Minibinder variants against a bacterial four helix bundle protein

The target is a four helix bundle protein from bacteria, and the sequence used here may be just one domain of it. Its binding site is a mostly helical surface, with aromatic and aliphatic side chains lying alongside serines, arginines and a short loop.

Target sequence: MLKNFRTYQLAVNFYRQSLCQKLPSELRSQFTRAASSIALNLAEGAGRRTNADQKRFFQIAMGSLRECQAILDLAYLAEHPAKLTADALGAHIYKLIRSYQ

Starting minibinder, 83 residues: MKESVRKEIKRLSIESPKHWALHKAKEKAGASFKEIVDEVKKMSKYDYKVLDIAEENNVGSEEFEEVRKEVAKDPELLDFLKQ

Folding the sequences together gives this model.
Amino acid sequence: MLKNFRTYQLAVNFYRQSLCQKLPSELRSQFTRAASSIALNLAEGAGRRTNADQKRFFQIAMGSLRECQAILDLAYLAEHPAKLTADALGAHIYKLIRSYQ
Amino acid sequence: MKESVRKEIKRLSIESPKHWALHKAKEKAGASFKEIVDEVKKMSKYDYKVLDIAEENNVGSEEFEEVRKEVAKDPELLDFLKQ
Repeated sequence: MLKNFRTYQLAVNFYRQSLCQKLPSELRSQFTRAASSIALNLAEGAGRRTNADQKRFFQIAMGSLRECQAILDLAYLAEHPAKLTADALGAHIYKLIRSYQ
Repeated sequence: MKESVRKEIKRLSIESPKHWALHKAKEKAGASFKEIVDEVKKMSKYDYKVLDIAEENNVGSEEFEEVRKEVAKDPELLDFLKQ
């Protein structure tokens, strides 16, 4: 729960920051929806009873993070703080998934 | 953007920061995980409505950012956040 809660908190903060990204309108909607999906799927997984169910939702959250990373790559040619934040969140989600082997 | 669209985006955009603030308050108060997550779900519901309207009306990023700045200074929101 503590590890899941910490990763969830990072994802919610990432989602909150997604609203501030200066993106073209079609990417803005895609990015923000993908960002919220990370947090909500982490929350859904945390509520599941079996490791297999929990891991499935954490993997969905990782997929949503990959979508966010792809959108940031399309929007920003150079390094950008949002890319660094996404990478850090990805590392946390990855460690979380591995803990549910 | 049309003034009517701007007013609607602004009206809805006030709700998201309220739920963010409630989410933070519930975390501090030790509320259940479900109660905390429910605030994020409400926040996302309003954010999606705003994004749908902005997309439907081709609202550019500069116009959208201007509205977000106005929302941050909105007296109703500021009064809510003082609680």

All structures and binding outcomes described here come from computation, not from measurement.

In the starting design, binder helix 2 supplies most of the interface, running from binder F33, against target F5 and Y8, to binder D52, paired with target R33. Helix 1 places W20 against target V12 and R16, and helix 3 places F64 against target R28. Every edit is to the binder. Each mutant is made from and compared with the reference, meaning the best design so far.

1. D47->E gives a far poorer predicted binder, and the starting design remains the reference. In helix 2, D47 hydrogen bonds to target Y15 and rests against target L19. The mutant cannot be placed reliably on the target, so its contacts are unknown. One possibility is that the extra methylene pushes the carboxylate out of position for the tyrosine.

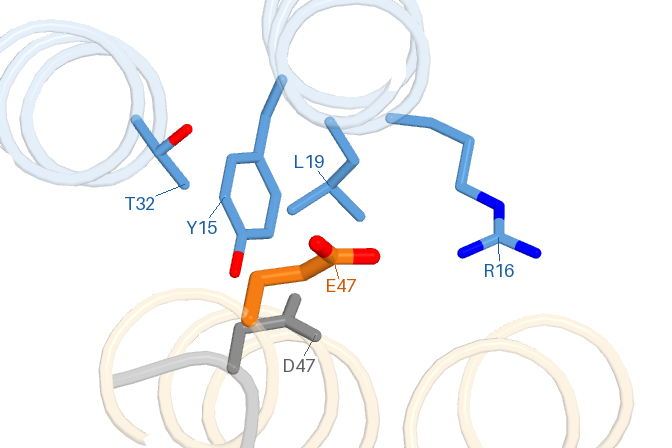
D47->E, overlaid on the earlier design's pose, with the old side chain in gray, the new one in orange and target Y15, R16, L19 and T32 in blue. Throughout, dashed lines are the polar contacts of just the one model drawn; the text counts only contacts that most of the models share.

2. V40->F with S44->L improves predicted binding greatly, and this mutant becomes the reference. Both sit in helix 2, where V40 reaches only target V12 and S44 only target Y15. The new phenylalanine spans target V12, Y15, S36, A39 and L40, and the leucine meets target Y15, S36 and L40. Binder H23, E27 and K41 also gain contacts. The larger nonpolar side chains probably fill space left open before, though neither edit can be credited separately.

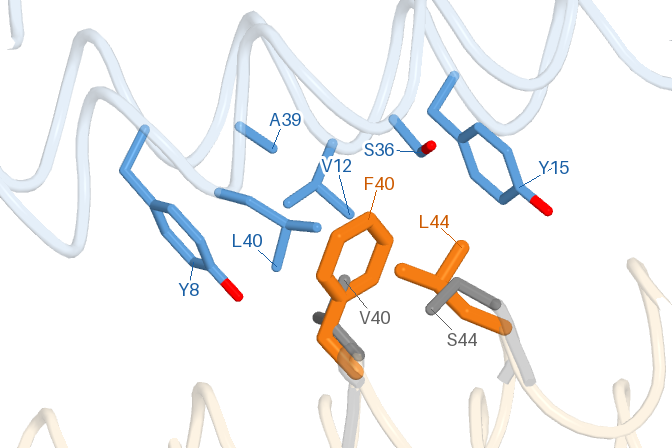
V40->F and S44->L with target Y8, V12, Y15, S36, A39 and L40.

3. L44->F with F64->Q is expected to hurt badly, and neither edit is kept. F44 touches the same target residues as the leucine. In helix 3, Q64 replaces packing against target R28 with a hydrogen bond, while binder V59 loses its backbone bond to that arginine. The ring may be too bulky at 44, or position 64 may need a nonpolar surface; the pair leaves this open.

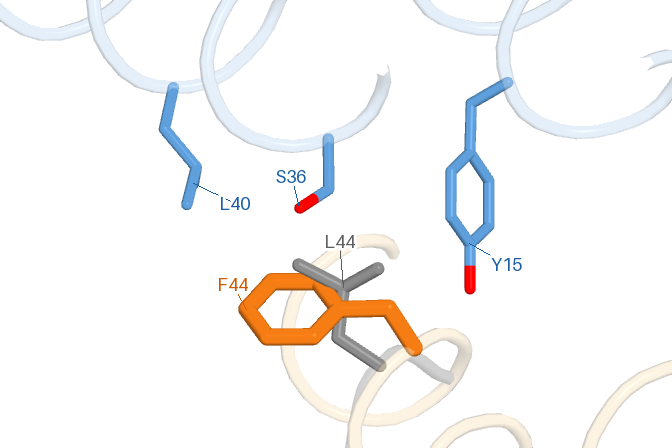
L44->F beside target Y15, S36 and L40.

4. P17->E is expected to help, and it joins F40 and L44 in the reference. The helix 1 proline has no lasting contact with the target, whereas glutamate forms a salt bridge with target R16. Binder M43 also comes to lie against that arginine. Charge pairing is the likely benefit, and removing a proline may steady the helix as well.

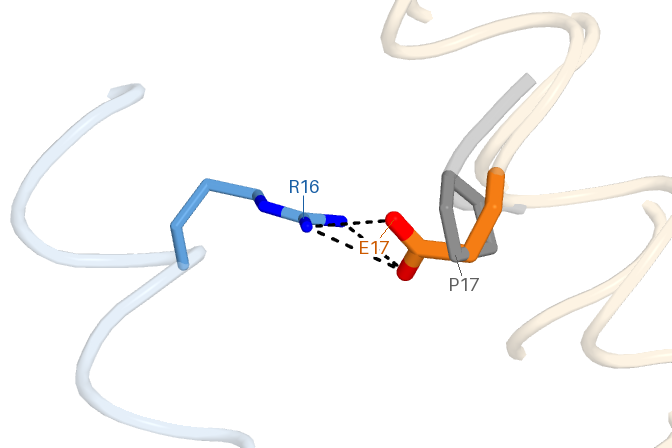
P17->E and target R16.

5. With E27->D, predicted binding is essentially unchanged, so E27 stays. The shorter helix 1 side chain gives up contact with target F5 and hydrogen bonds to target Q9, apparently an even trade.

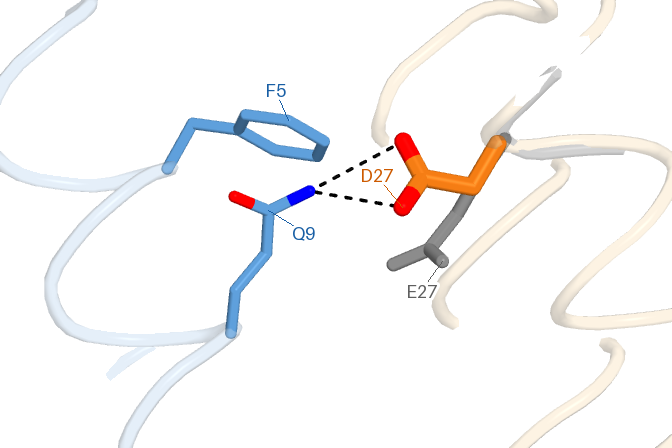
E27->D near target F5 and Q9.

6. F40->Y makes little difference to predicted binding, and the reference keeps F40. Tyrosine preserves the ring's contacts with target V12, Y15, A39 and L40 and adds a hydrogen bond to the backbone of target S36. That bond may only repay the cost of taking a hydroxyl out of water.

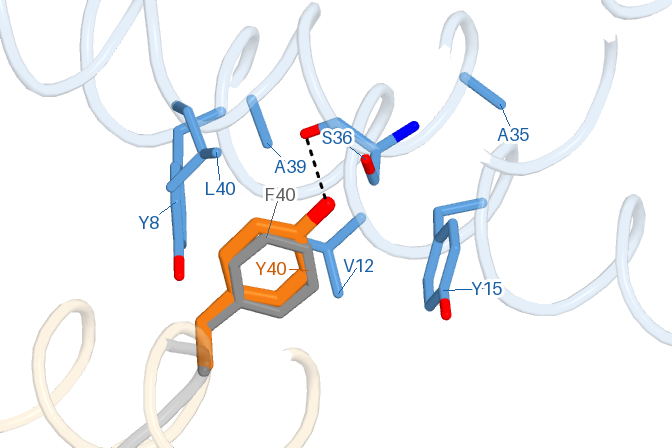
F40->Y among target Y8, V12, Y15, S36, A39 and L40.

7. L44->E reduces predicted binding and is dropped. Glutamate hydrogen bonds to target S36 but loses the leucine's packing against target Y15, S36 and L40. A charged group seems a poor substitute for hydrocarbon in this largely nonpolar spot, even when it finds a polar partner.

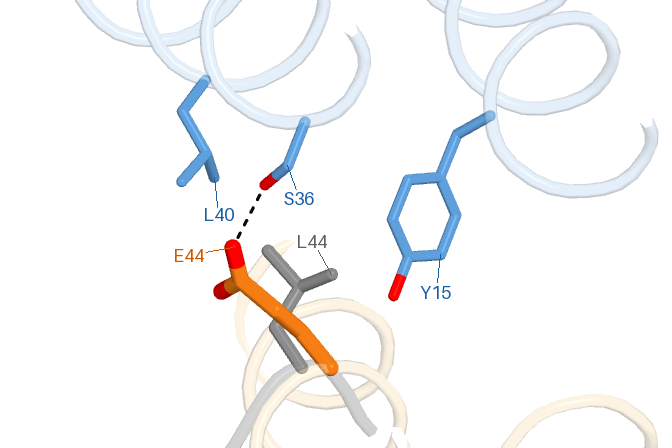
L44->E with target Y15, S36 and L40.

8. F33->R with G60->D is expected neither to help nor to hurt, and the reference stands. F33 lies against target F5, Y8, A43 and A46. Of these, arginine retains only F5, and it adds a hydrogen bond to target N4, while binder E27 gains one to target Q9. The new polar contacts may offset the lost packing. Loop position 60 only grazes target R28 in either form.

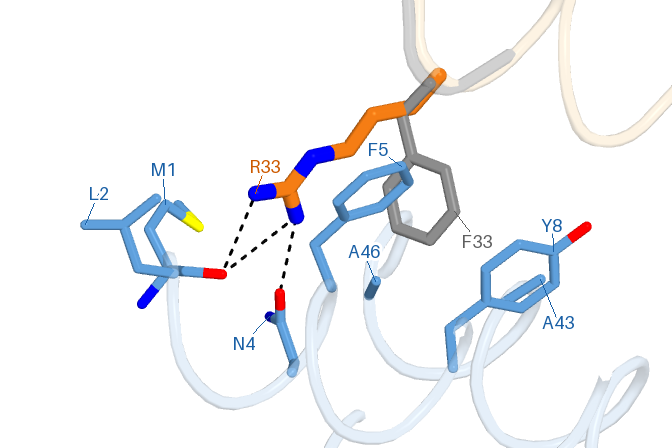
F33->R near target N4, F5, Y8, A43 and A46.

9. E27->I leaves predicted binding about level and is not carried forward. Isoleucine leans on target F5 as glutamate does, which suggests that this contact does not depend on a negative charge.

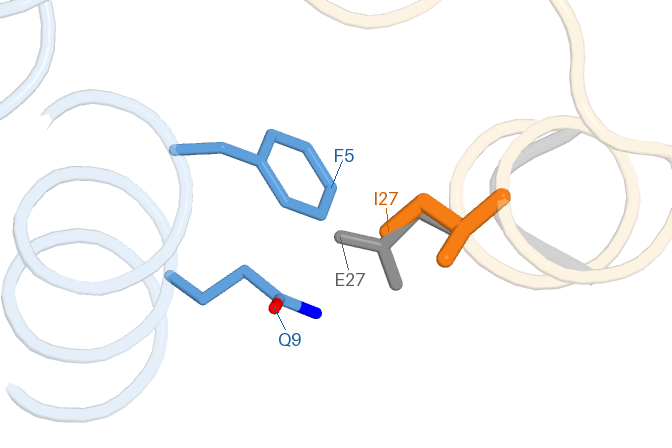
E27->I beside target F5 and Q9.

10. D52->K with F64->L yields a comparable predicted binder, so the reference holds. Lysine loses the helix 2 salt bridge to target R33 and finds no regular partner, while leucine maintains the packing on target R28. Binder R68 gains a hydrogen bond to the backbone of target L19 and no longer sits close to the like-charged target R16. Either the salt bridge matters little or the other changes make up for it.

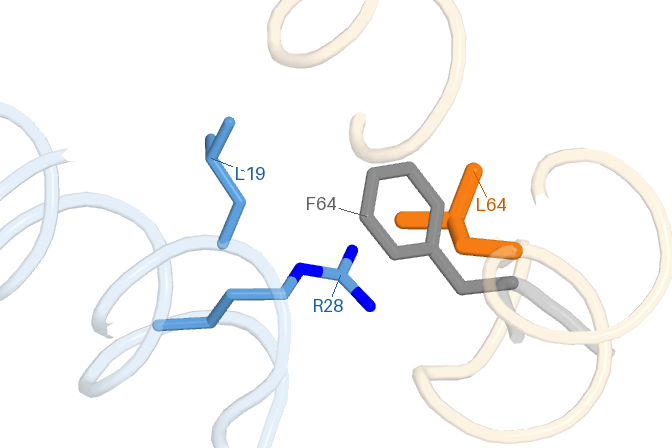
F64->L with target L19 and R28.

11. N58->L with G60->D has no appreciable effect on predicted binding, and neither is retained. Both lie in a binder loop at the rim of the site. N58 just brushes target S25, L58 makes no consistent contact, and position 60 stays at the fringe of target R28, so there is probably little to gain or lose.

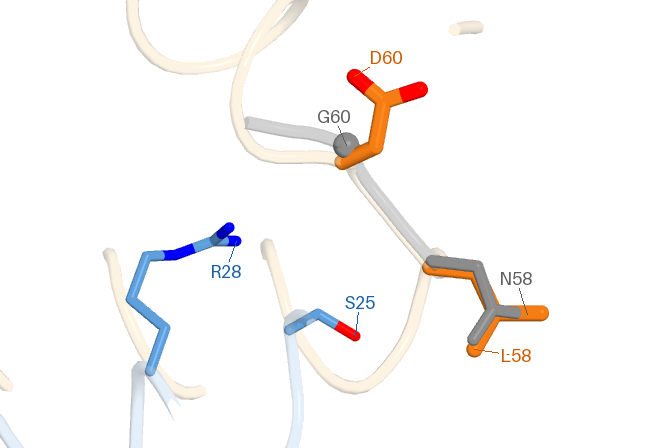
N58->L and G60->D near target S25 and R28.

12. After W20->Y, predicted binding is much the same, and W20 stays. Tryptophan covers target V12 and R16, but the smaller ring reaches only the arginine. Binder H23 now touches target V12, perhaps making up the difference.

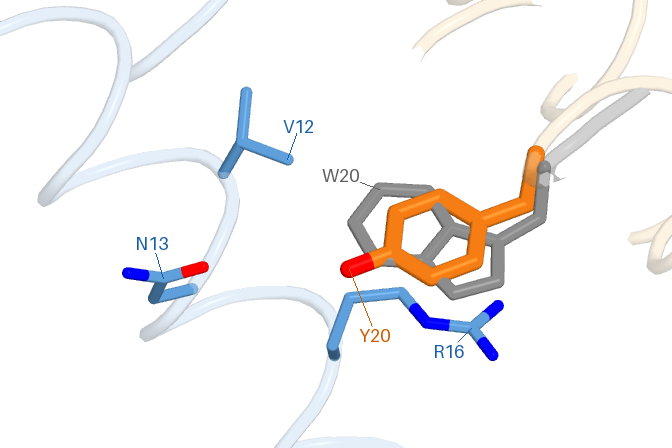
W20->Y with target V12, N13 and R16.

13. The mutant carrying E27->K and R68->I is expected to be a weaker binder and is set aside. K27 still meets target F5 and also reaches target Q9. In helix 3, isoleucine removes a positive charge from near target R16 but forfeits R68's packing on target L19. Binder S61 also loses its hydrogen bond to the backbone of target L23. Since position 27 accepts aspartate and isoleucine, R68->I is the likelier cause, although lysine at 27 is not tested alone.

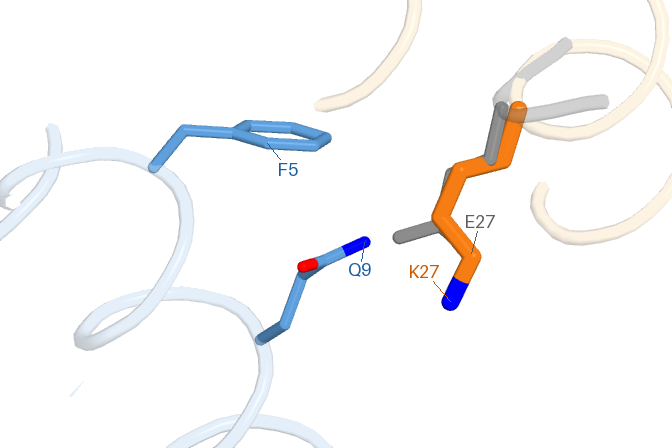
E27->K next to target F5 and Q9.

14. Y48->D with F64->L leaves predicted binding roughly unchanged, and the reference is kept. In helix 2, Y48 lies against target R33 and S36 and hydrogen bonds to the serine. Aspartate exchanges all this for a salt bridge to target R33, which may compensate. L64 again rests on target R28, and binder R68 changes contacts as in mutant 10.

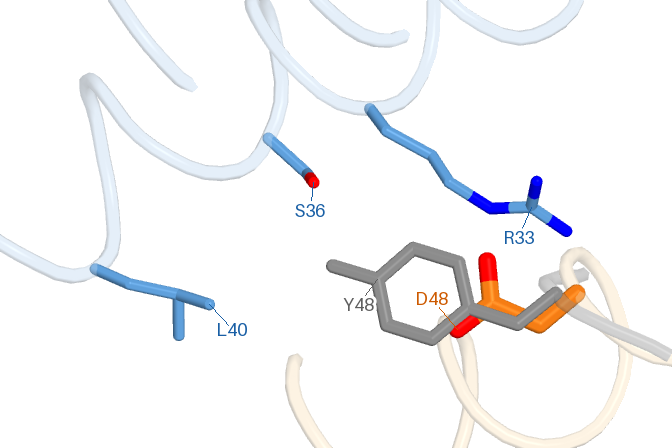
Y48->D with target R33, S36 and L40.

15. F33->M with Y48->F is about as good a predicted binder as the reference and does not replace it. Methionine holds on to target Y8, A43 and A46 but loses target F5. F48 keeps the ring against target R33 and S36 without the hydrogen bond, so the tyrosine hydroxyl appears dispensable.

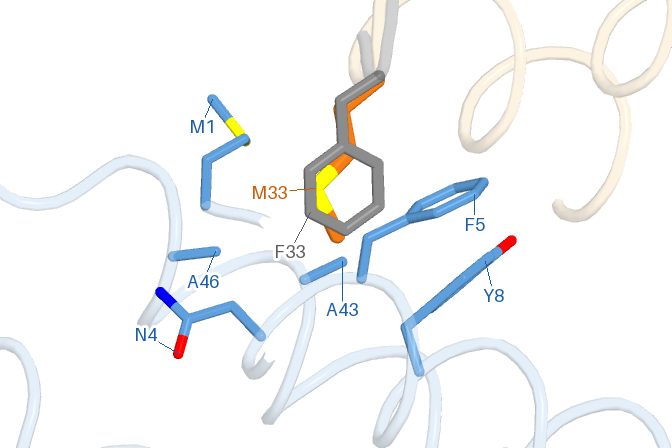
F33->M among target F5, Y8, A43 and A46.

16. F64->W is predicted to be neutral and is not adopted. Tryptophan stays against target R28 and adds a hydrogen bond to the backbone of target L19, while binder S61 loses its bond to target L23. The gain and loss may cancel.

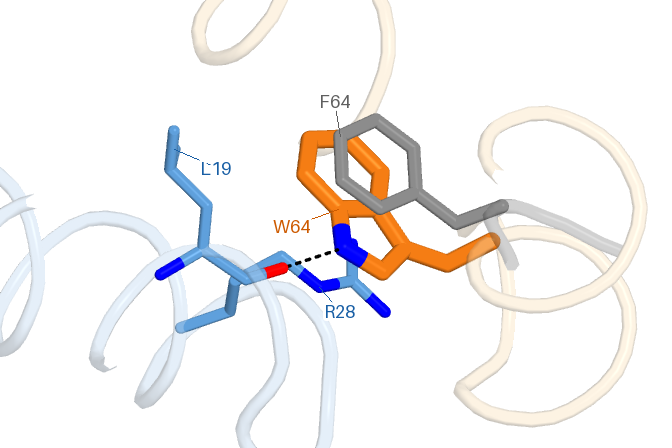
F64->W beside target L19 and R28.

17. With W20->Y and S61->A together, predicted binding hardly moves, and the reference stays. Y20 behaves as in mutant 12. In helix 3, alanine still touches target K22 but has no hydroxyl to bond with the backbone of target L23, suggesting that this bond contributes little.

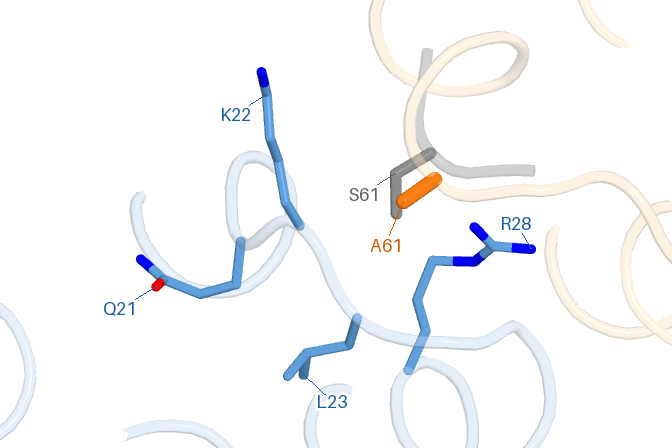
S61->A near target Q21, K22, L23 and R28.

18. L44->V with D47->E makes a poorer predicted binder, and both edits are discarded. Valine touches target Y15 and S36 but falls short of target L40. E47 lies against target L19, without the aspartate's hydrogen bond and packing on target Y15. Mutant 1 shows that D47->E alone can hurt predicted binding in the starting design, but the smaller side chain at 44 may contribute here too.

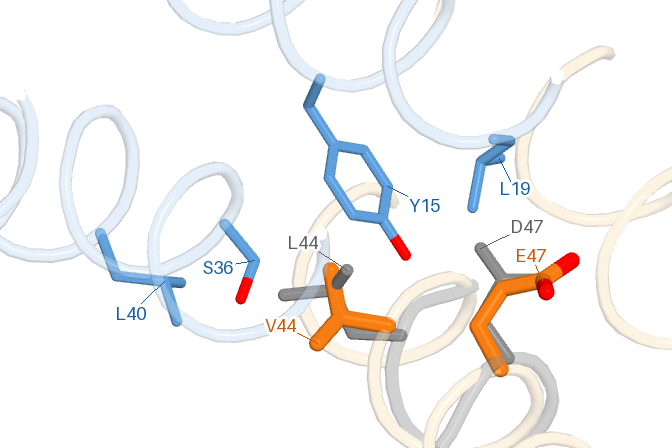
L44->V and D47->E with target Y15, L19, S36 and L40.

19. E55->L brings no clear change in predicted binding and is left out. The helix 2 glutamate skims target S25, E26 and S29, and leucine settles against the first two. This polar edge probably offers a hydrophobic side chain little to bury.

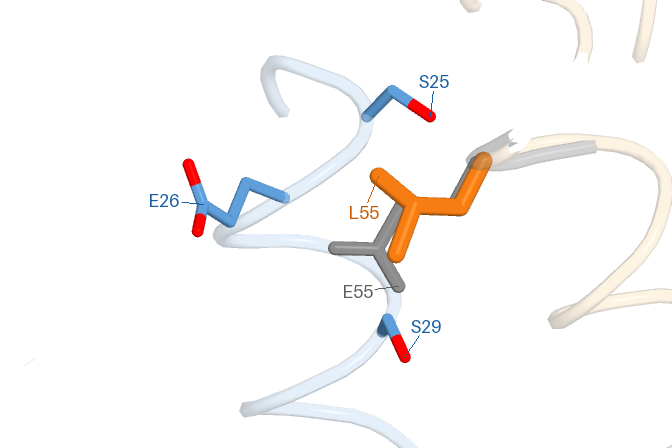
E55->L near target S25, E26 and S29.

The best design overall is mutant 4, which carries P17->E, V40->F and S44->L and is a far better predicted binder than the starting design.

Final sequence: MKESVRKEIKRLSIESEKHWALHKAKEKAGASFKEIVDEFKKMLKYDYKVLDIAEENNVGSEEFEEVRKEVAKDPELLDFLKQ

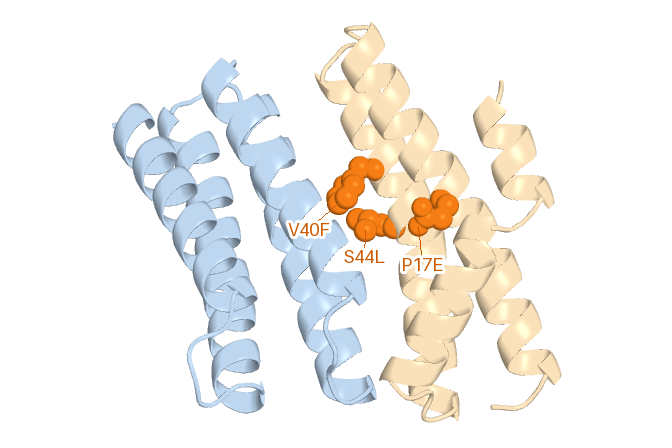
The final complex, with the target in pale blue, the binder in pale orange and the side chains from P17->E, V40->F and S44->L as orange spheres.

Against this target, the predictions favor a binder whose helix 2 fills the patch around target V12, Y15, A39 and L40. That means an aromatic ring at binder position 40, either phenylalanine or tyrosine, together with leucine at 44. They also favor aspartate at binder 47 to hydrogen bond with target Y15, and glutamate at binder 17 to pair with target R16. In helix 3, they support a large hydrophobic side chain at 64 against target R28 and, less certainly, keeping binder R68 against target L19.

The predictions argue against glutamate at binder 44 or 47. Phenylalanine or valine at 44, glutamine at 64, isoleucine at 68 and lysine at 27 are also suspect, though each appears only in a double mutant. Binder positions 20, 33, 48, 52, 55, 58, 60 and 61 tolerate the replacements tried, and an extra hydrogen bond or a leucine at the polar rim is not in itself expected to strengthen binding.